Minibinder design against a TetR-like C-terminal domain

A surface rich in aromatic rings offers plenty of nonpolar area to bury, but a binder has to match its shape without stranding the charged groups nearby. The site considered here, on a TetR-like C-terminal domain-containing protein from Bacillaceae, is mostly helical and mixes phenylalanines and tyrosines with lysine, arginine and small polar residues. All structures here are predicted, and every outcome is computed from them rather than measured.

Target sequence: MEWVDATKTYFEYFESNYLFFSTMLASKAAPSFRRKFLEFLIEAFKDEVDKTKNHSLNADIIVKFAANAYVGVLESWLKEGMPYPPYVMAKEMGILLERIVDAHKFYMRQGFTESPKYFIKMLPKSD

Starting binder, 75 residues: MEAKIYLFFMKYVIEILIEVDDIDLLAIFVGAPPGLSADEIIDKAIEKIENLDVDEDEKKDKEEALEKLRKLKGR

In silico complex, binder last:
């Protein structure tokens, strides 16, 4: 899985270049940066959703949800002065991203049956 | 700073400059001293990109970034 490694690399870069990114977020460029980075993440998350064979309308919603969450967490982390080191951010976000972006893959590995509205594991017979 | 990561974020800064016309952000990114004109700041960015020692898979991105920067001087 490359999500944690890629996320760690980018958060380490943000940390190393904190003055630039904090200045950018406080400037008139912040909406453009957010949009560009969001577009990048949407494309990356779309590739992962396509790999999980999720072809429903909720795939588009999942991709947008995950990308916006990623950007929001990044912005909060920078604004708060980087309260957790990059390896913690990468680990925690990697878990969240797996659950959000790879939901069908995650549930299929848990034995869930795919459904447009429900990702519920088939309950075993009690006994 | 590694050339791959620098080029990745330079690409974003260039796109922001095209859309928002915020030369000051580019100036901060490349470490330009105060008092430079917009074209002088762009020249500094071109110098930084030209001096990047990139892998084969990054050469297209490097050339594209240089072309975009040169186009911005031609405005």
């Amino acid at each position: 899985m490359e999500w944690v490694d890629a996320t760690k690399t980018y958060f380490e870069y943000f940390e190393s270049n904190y003055l630039f990114f904090s200045t950018m977020l406080a400037s008139k460029a912040a909406p453009s940066f957010r949009r560009k980075f969001l577009e990048f993440l949407i494309e990356a998350f779309k590739d992962e959703v396509d790999k999980t064979k999720n072809h429903s309308l909720n795939a588009d919603i999942i991709v947008k949800f995950a990308a916006n969450a990623y950007v929001g967490v990044l912005e909060s982390w920078l604004k708060e002065g980087m309260p957790y080191p990059p390896y913690v951010m990468a680990k925690e976000m990697g878990i969240l991203l797996e659950r959000i972006v790879d939901a069908h893959k995650f549930y299929m590995r848990q034995g869930f049956t795919e459904s447009p509205k429900y990702f519920i594991k088939m309950l075993p017979k009690s006994d | 700073m590694e050339a791959k990561i620098y080029l990745f974020f330079m690409k974003y800064v260039i796109e922001i400059l095209i859309e928002v016309d915020d030369i000051d952000l580019l100036a901060i990114f490349v470490g330009a001293p105060p008092g430079l004109s917009a074209d002088e700041i762009i020249d500094k960015a071109i110098e930084k990109i030209e001096n990047l020692d990139v892998d084969e898979d990054e050469k297209k991105d490097k050339e594209e970034a240089l072309e975009k920067l040169r186009k911005l001087k031609g405005r």

The starting binder cannot be placed on the target with confidence. Each design is made from the best one so far, called the parent, and compared with it. Replacements always refer to the binder.

1. The first design carries I16L and is predicted to bind about as strongly as the parent. Leu16, in the binder's first helix, rests against the target's Ala29. The parent has no reliable placement to compare it with, and this exchange of nonpolar isomers is not kept.

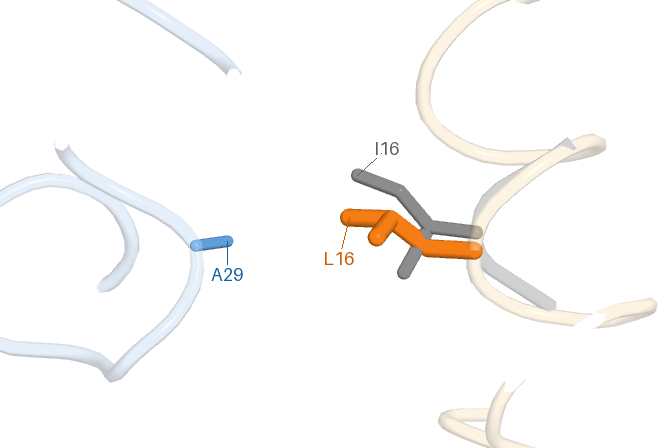
I16L near target Ala29, with the old binder laid onto the new pose; close-ups show the old side chain in gray, the new one in orange and target residues in blue. These views use one predicted model apiece and draw its polar contacts as dashes; the text follows the consensus of the predictions, so the two can differ.

2. If I49V were made, predicted binding would probably stay much the same. Val49 lies in the binder's third helix and makes no consistent contact with the target, so trimming a carbon here has no evident bearing on the interface. The parent stays.

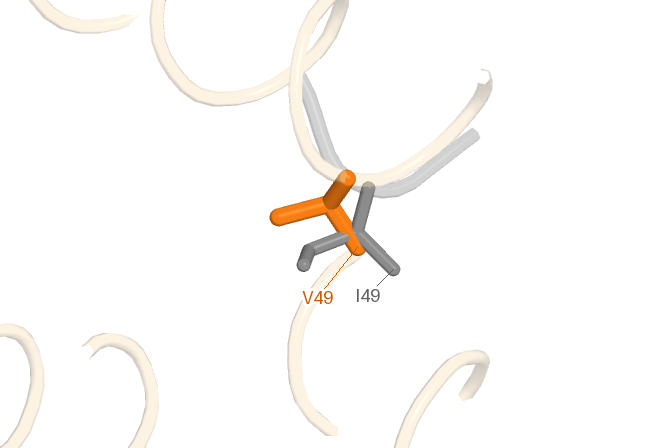
I49V, with no target residue close enough to draw.

3. The binder bearing E15A performs like the parent in the prediction. The replacement removes a negative charge from the first helix and leaves a methyl group that does not reliably reach the target. With the parent's placement uncertain, this says little about the glutamate's value. Glu15 remains.

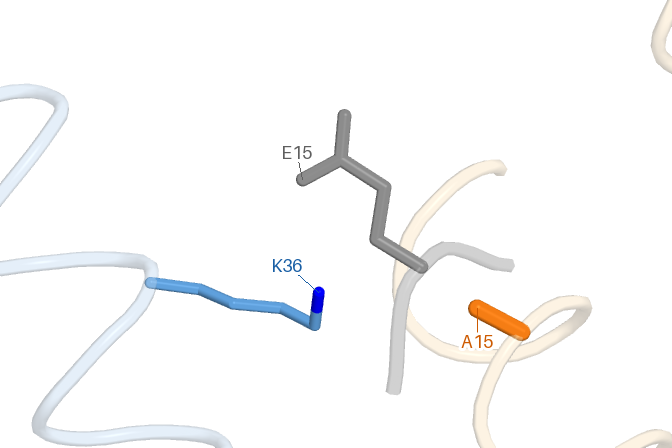
E15A, shown with target Lys36.

4. With E19D, computed binding is about as strong as the parent's. Aspartate keeps the charge at this first-helix position on a shorter side chain. Neither version settles convincingly on the target, leaving no contacts to interpret, and the replacement is dropped.

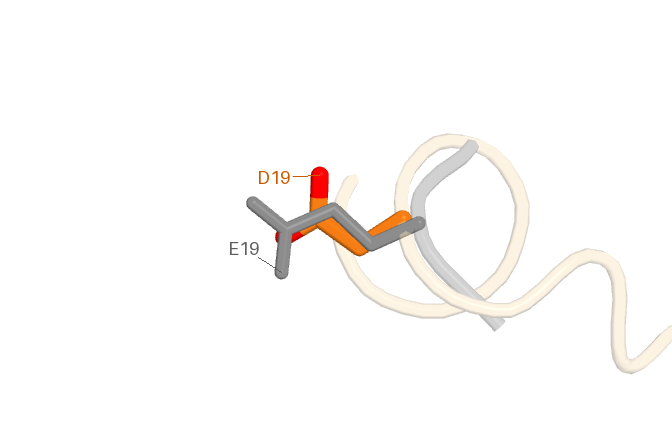
E19D, with the old binder laid onto the new pose and no target residue near enough to show.

5. Making Y12R/E15T would probably leave modelled binding unchanged. Both positions are in the first helix. Arg12 lies against the target's Phe33 and Lys36, while Thr15 finds no lasting partner. Arginine can offer its hydrocarbon stem to a ring, but it also brings positive charge near a lysine, which may offset any benefit. Neither replacement is kept.

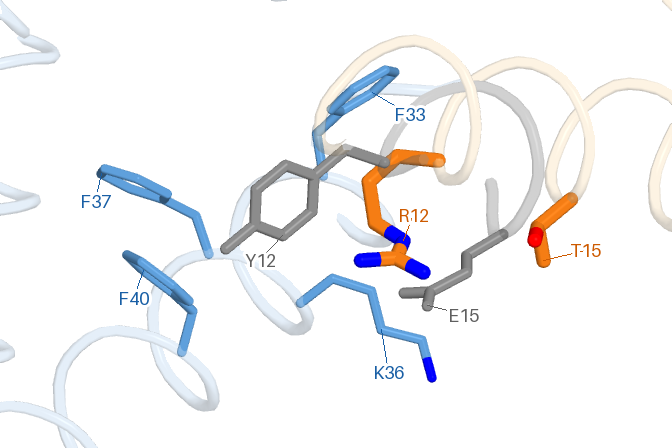
Y12R/E15T, shown with target Phe33, Lys36, Phe37 and Phe40.

6. The binder bearing Y6F/D53E is predicted to outperform the parent. Phe6, which lacks the tyrosine hydroxyl, only grazes the target's Tyr13 from the first helix, and Glu53 sits in a loop with no regular target contact. The binder now has a usable pose, but these sparse contacts do not explain the gain, and neither replacement can be credited alone. This design becomes the parent.

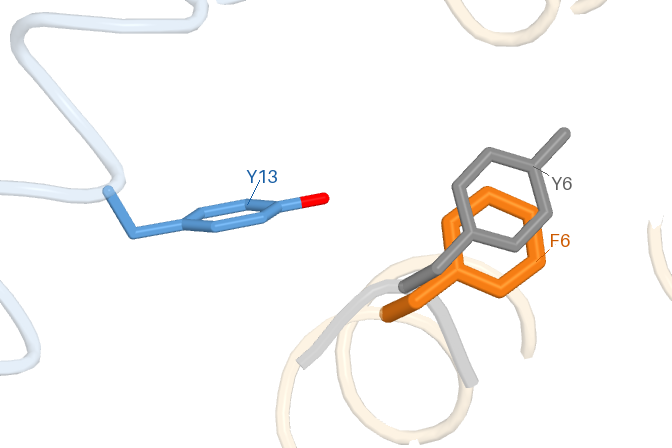
Y6F, shown with target Tyr13.

7. The design with I5V/E15S is expected to bind more weakly than the parent. In the parent, first-helix Ile5 leans on the target's Tyr13, and Glu15 lies along the target's Lys36 and forms a salt bridge with it. Shortening both side chains leaves the placement uncertain again. Less nonpolar surface, the missing charge, or both could be responsible. The earlier Glu15 replacements may have been neutral because that parent had no settled interface to lose. Ile5 and Glu15 stay.

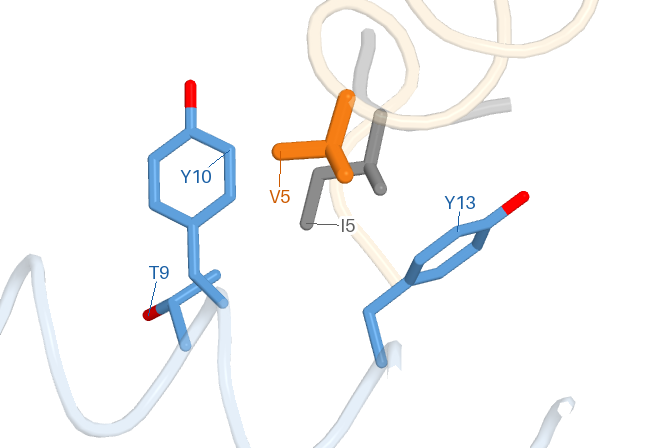
I5V, shown with target Thr9, Tyr10 and Tyr13.

8. If Y12I were made, predicted binding would probably improve greatly. Isoleucine meets the same target residues as the tyrosine did, Phe33 and Lys36, so the identity of its neighbors does not explain the gain. A compact, wholly nonpolar side chain plausibly fits between the ring and the lysine's stem better than a long one with a polar tip, such as tyrosine or arginine. This single replacement is carried forward.

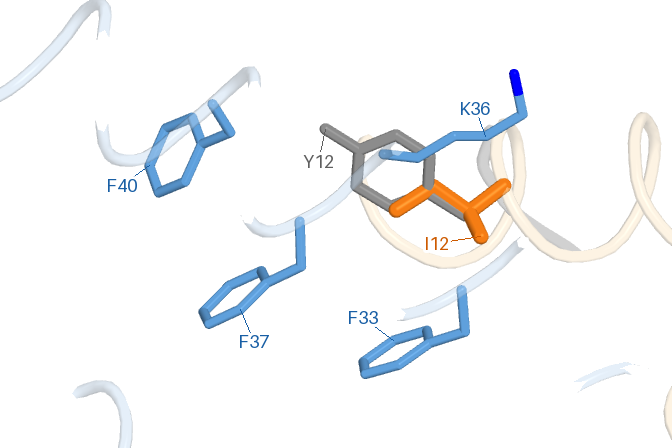
Y12I, shown with target Phe33, Lys36, Phe37 and Phe40.

9. The binder bearing I5R/F9L falls far below the parent in the prediction. The parent's Ile5 covers the target's Thr9, Tyr10 and Tyr13, while Phe9, a helical turn along, nestles among the target's Tyr10, Tyr13, Phe14, Phe21, Phe33 and Phe37. The variant has no dependable pose. Leucine may underfill that aromatic pocket, and arginine may bring an unwelcome charge to its edge, but the effects cannot be separated. Both are discarded.

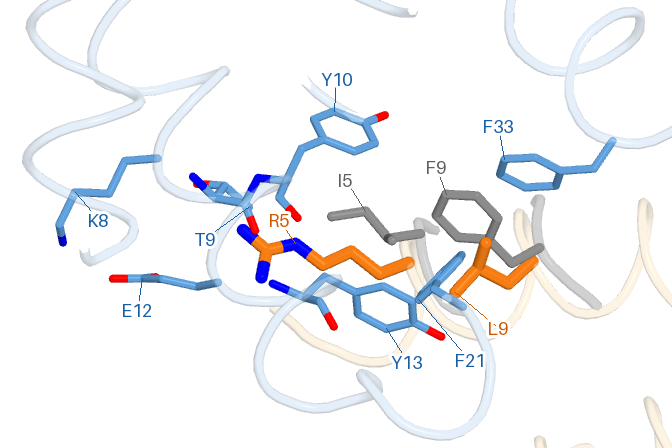
I5R/F9L, with the variant laid onto the parent's pose, near target residues including Tyr10, Tyr13, Phe21 and Phe33.

10. With D22G/F29H, the binder is predicted to bind far more weakly than the parent. Loop residue Asp22 brushes the target's Ser27, a contact that glycine gives up. In the second helix, His29 still meets the target's Phe20, as Phe29 does. Such small contact changes do not account for so large a loss, though a more polar ring or a floppier loop might. The parent is retained.

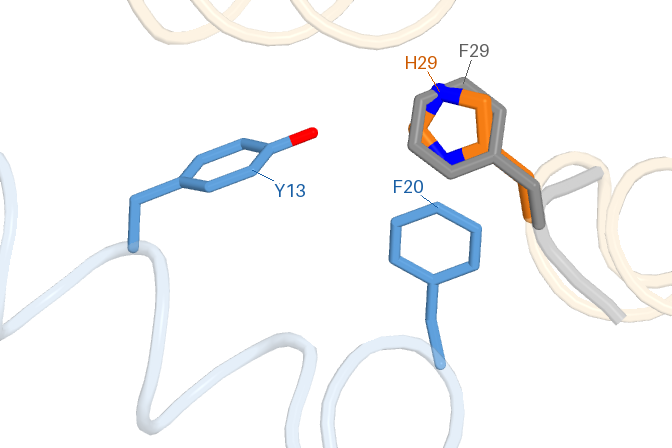
F29H with target Tyr13 and Phe20, the old binder laid onto the new pose.

11. Introducing V20N would probably compromise modelled binding. Val20, late in the first helix, lightly touches the target's Lys28 and Ala29, and asparagine does the same while also skimming Ser32. Binder Glu2 gains contact with target Tyr13, but binder Glu19 loses its hydrogen bond to target Ser32. The polar amide may disturb how this end of the helix sits. Val20 is kept.

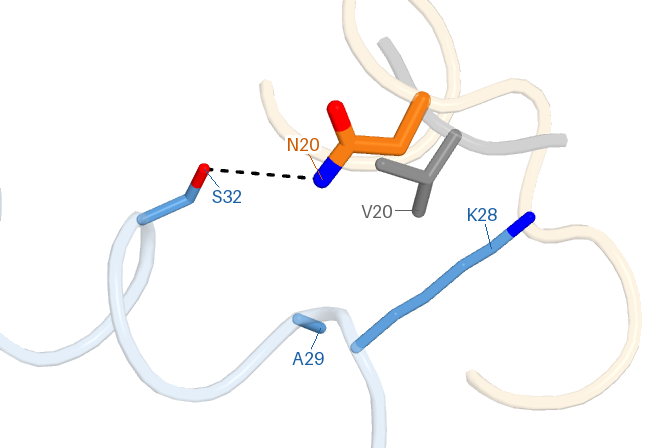
V20N, shown with target Lys28, Ala29 and Ser32.

12. The binder bearing I16Y is computed to underperform the parent by a wide margin. Ile16 sits against the target's Phe33, whereas tyrosine meets Ala29 instead. Although binder Phe8 picks up target Lys36, binder Phe9 loses target Tyr10, Glu15 loses its packing against target Lys36, and Glu19 loses its hydrogen bond to target Ser32. Such scattered changes suggest that the bulky ring shifts the whole helix. It is not adopted.

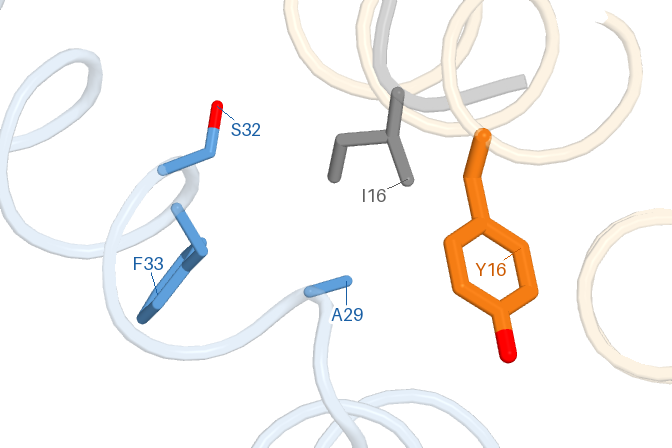
I16Y, shown with target Ala29, Ser32 and Phe33.

13. The design with M1S is predicted to bind more strongly than the parent. Met1, at the binder's nonhelical N-terminus, just reaches the target's Thr9. Serine has no persistent contact, and binder Ile5 also loses its contact with target Tyr10. These changes do not explain an improvement; serine may simply suit an exposed position near the start of a helix. This design is the new parent.

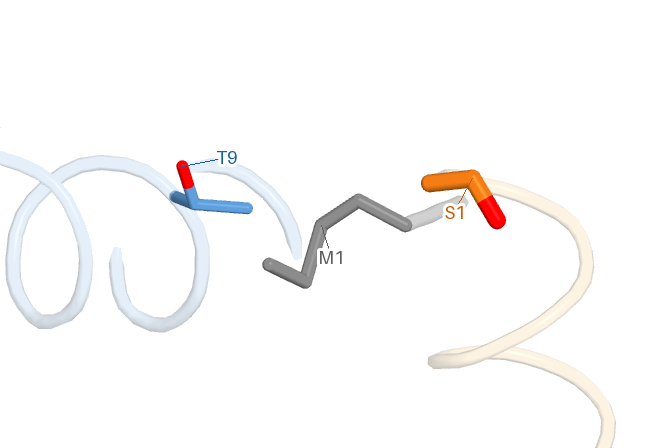
M1S, shown with target Thr9.

14. If V20T/F29R were made, computed binding would probably suffer severely. Thr20 gives up the valine's contact with target Lys28. Arg29 stays against target Phe20 and adds hydrogen bonds to Tyr13 and Asn17. Binder Ile16 gains target Ser32, and Asp22 forms a salt bridge with target Lys28, but in the second helix Leu25 loses target Thr23 and Ile28 loses target Leu19. The new polar bonds apparently fail to repay the disturbed packing, though either replacement could be the cause. Neither is retained.

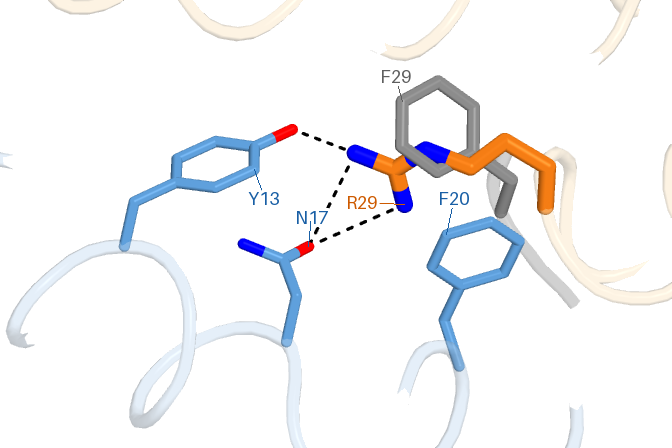
F29R, shown with target Tyr13, Asn17 and Phe20.

15. The binder bearing V20N, now in the Ser1 background, is predicted to underperform the parent. Valine's firm contact with the target's Lys28 gives way to glancing ones with Lys28, Ala29 and Ser32, and binder Leu25 loses target Thr23. The side effects differ from those in design 11, but the shared outcome suggests that this position prefers a small nonpolar group. Val20 stays.

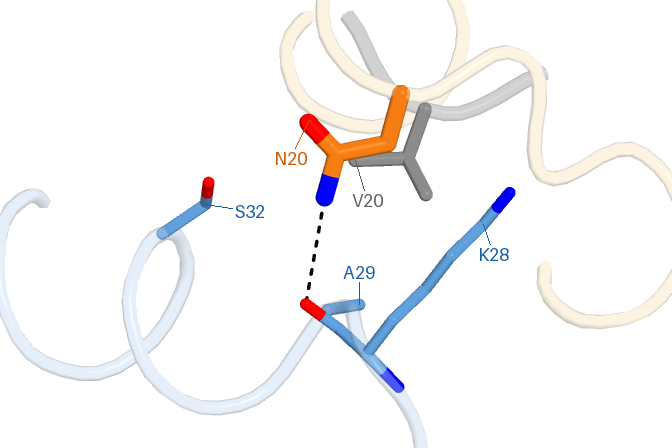
V20N in the Ser1 background, shown with target Lys28, Ala29 and Ser32.

16. With I16L/L26F, modelled binding is stronger than the parent's. Ile16 contacts the target's Ala29 and Phe33, while leucine reaches Ser32, Phe33 and Lys36, and binder Phe8 gains target Tyr10. Position 26, in the second helix, has no sustained target contact as either residue. Leucine's shape may seat the first helix better, but I16L alone was neutral in the starting binder and Phe26 could act through the fold, so the credit stays with the pair. Both are carried forward.

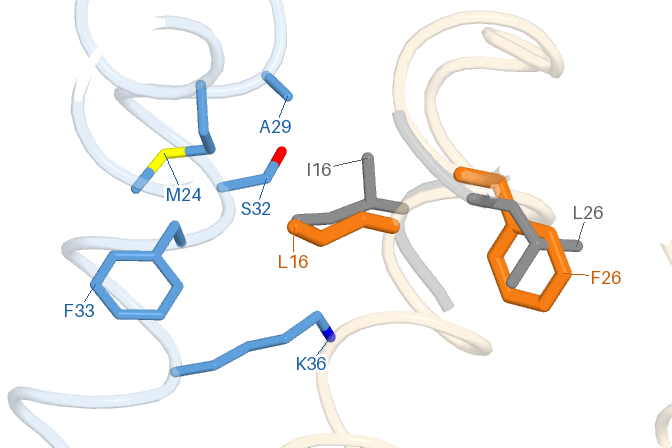
I16L/L26F, shown with target Met24, Ala29, Ser32, Phe33 and Lys36.

17. Making L16P/L25A would probably weaken predicted binding greatly. Pro16 keeps leucine's target neighbors, Ser32, Phe33 and Lys36, but lacks the backbone NH that a helix needs. Leu25 covers the target's Phe20, Thr23 and Met24, whereas alanine only skims Phe20. Binder Val13 and Leu17 gain target Phe33 and Phe20, respectively, while Glu19 loses its salt bridge to target Lys36 and Ile28 loses target Thr23. Helix strain and lost nonpolar bulk are both plausible causes. The parent stands.

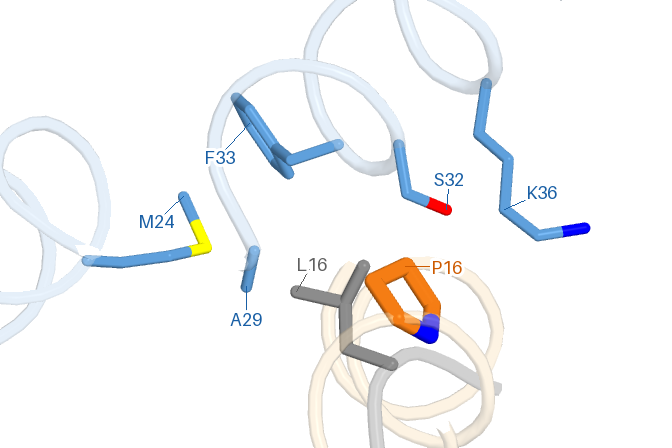
L16P, shown with target Met24, Ala29, Ser32, Phe33 and Lys36.

18. The binder bearing I5H is expected to perform like the parent. Histidine preserves isoleucine's contacts with the target's Thr9, Tyr10 and Tyr13 and adds a hydrogen bond to Thr9. That bond may merely offset the cost of partly burying a polar ring. Ile5 is retained.

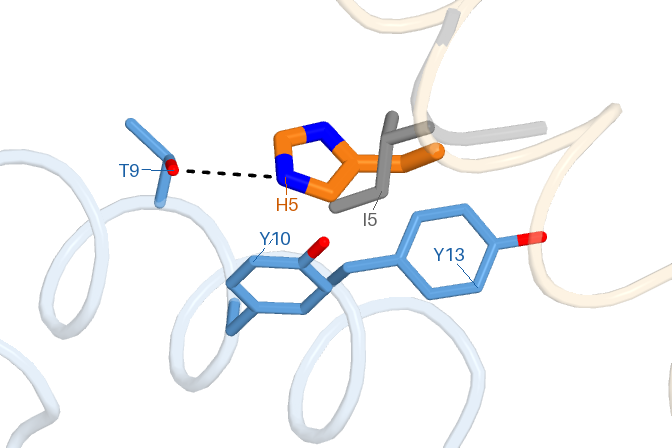
I5H, shown with target Thr9, Tyr10 and Tyr13.

The best binder overall is design 16, which carries M1S/Y6F/Y12I/I16L/L26F/D53E. It is predicted to bind far better than the starting binder, and its interface is modelled with confidence.

Final sequence: SEAKIFLFFMKIVIELLIEVDDIDLFAIFVGAPPGLSADEIIDKAIEKIENLEVDEDEKKDKEEALEKLRKLKGR

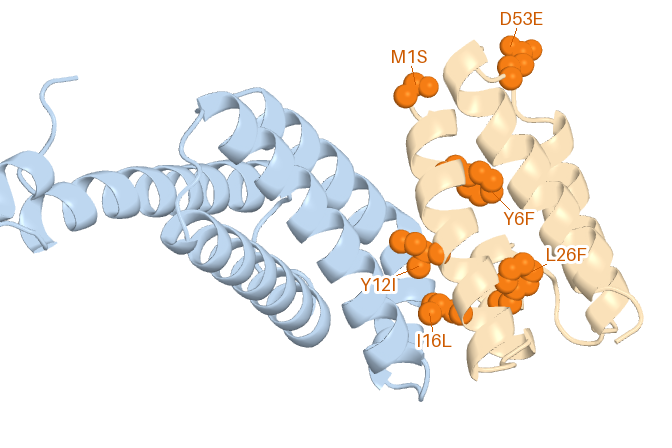
The final complex, with the target in pale blue, the binder in pale orange and side chains that differ from the start as orange spheres.

The predictions favor a nonpolar face on the binder's first helix, laid across the target's aromatic rings. Phe9 fills the central pocket, Phe8 meets target Tyr10, Phe37 and Phe40, and Val13 meets target Phe20. Medium aliphatic side chains suit positions 12 and 16 beside target Phe33 and Lys36, with Ile12 giving the largest isolated gain. Position 5, over target Thr9, Tyr10 and Tyr13, accepts isoleucine or histidine, and position 20 favors valine against target Lys28 and Ala29.

On the second helix, the favored binder uses nonpolar Leu25, Ile28 and Phe29 to cover target Phe20 and its surroundings. Acidic residues suit the basic flank: binder Glu15 lies along target Lys36, while Glu19 forms salt bridges with target Arg35 and Lys36 and a hydrogen bond with Ser32.

The predictions argue against tyrosine at binder positions 12 and 16 and asparagine at 20. On evidence from paired replacements only, they also discourage proline at 16, smaller side chains at 9, 15 and 25, valine or arginine at 5, threonine at 20, glycine at 22 and polar residues at 29. Throughout, they favor well-fitted nonpolar packing over added hydrogen bonds.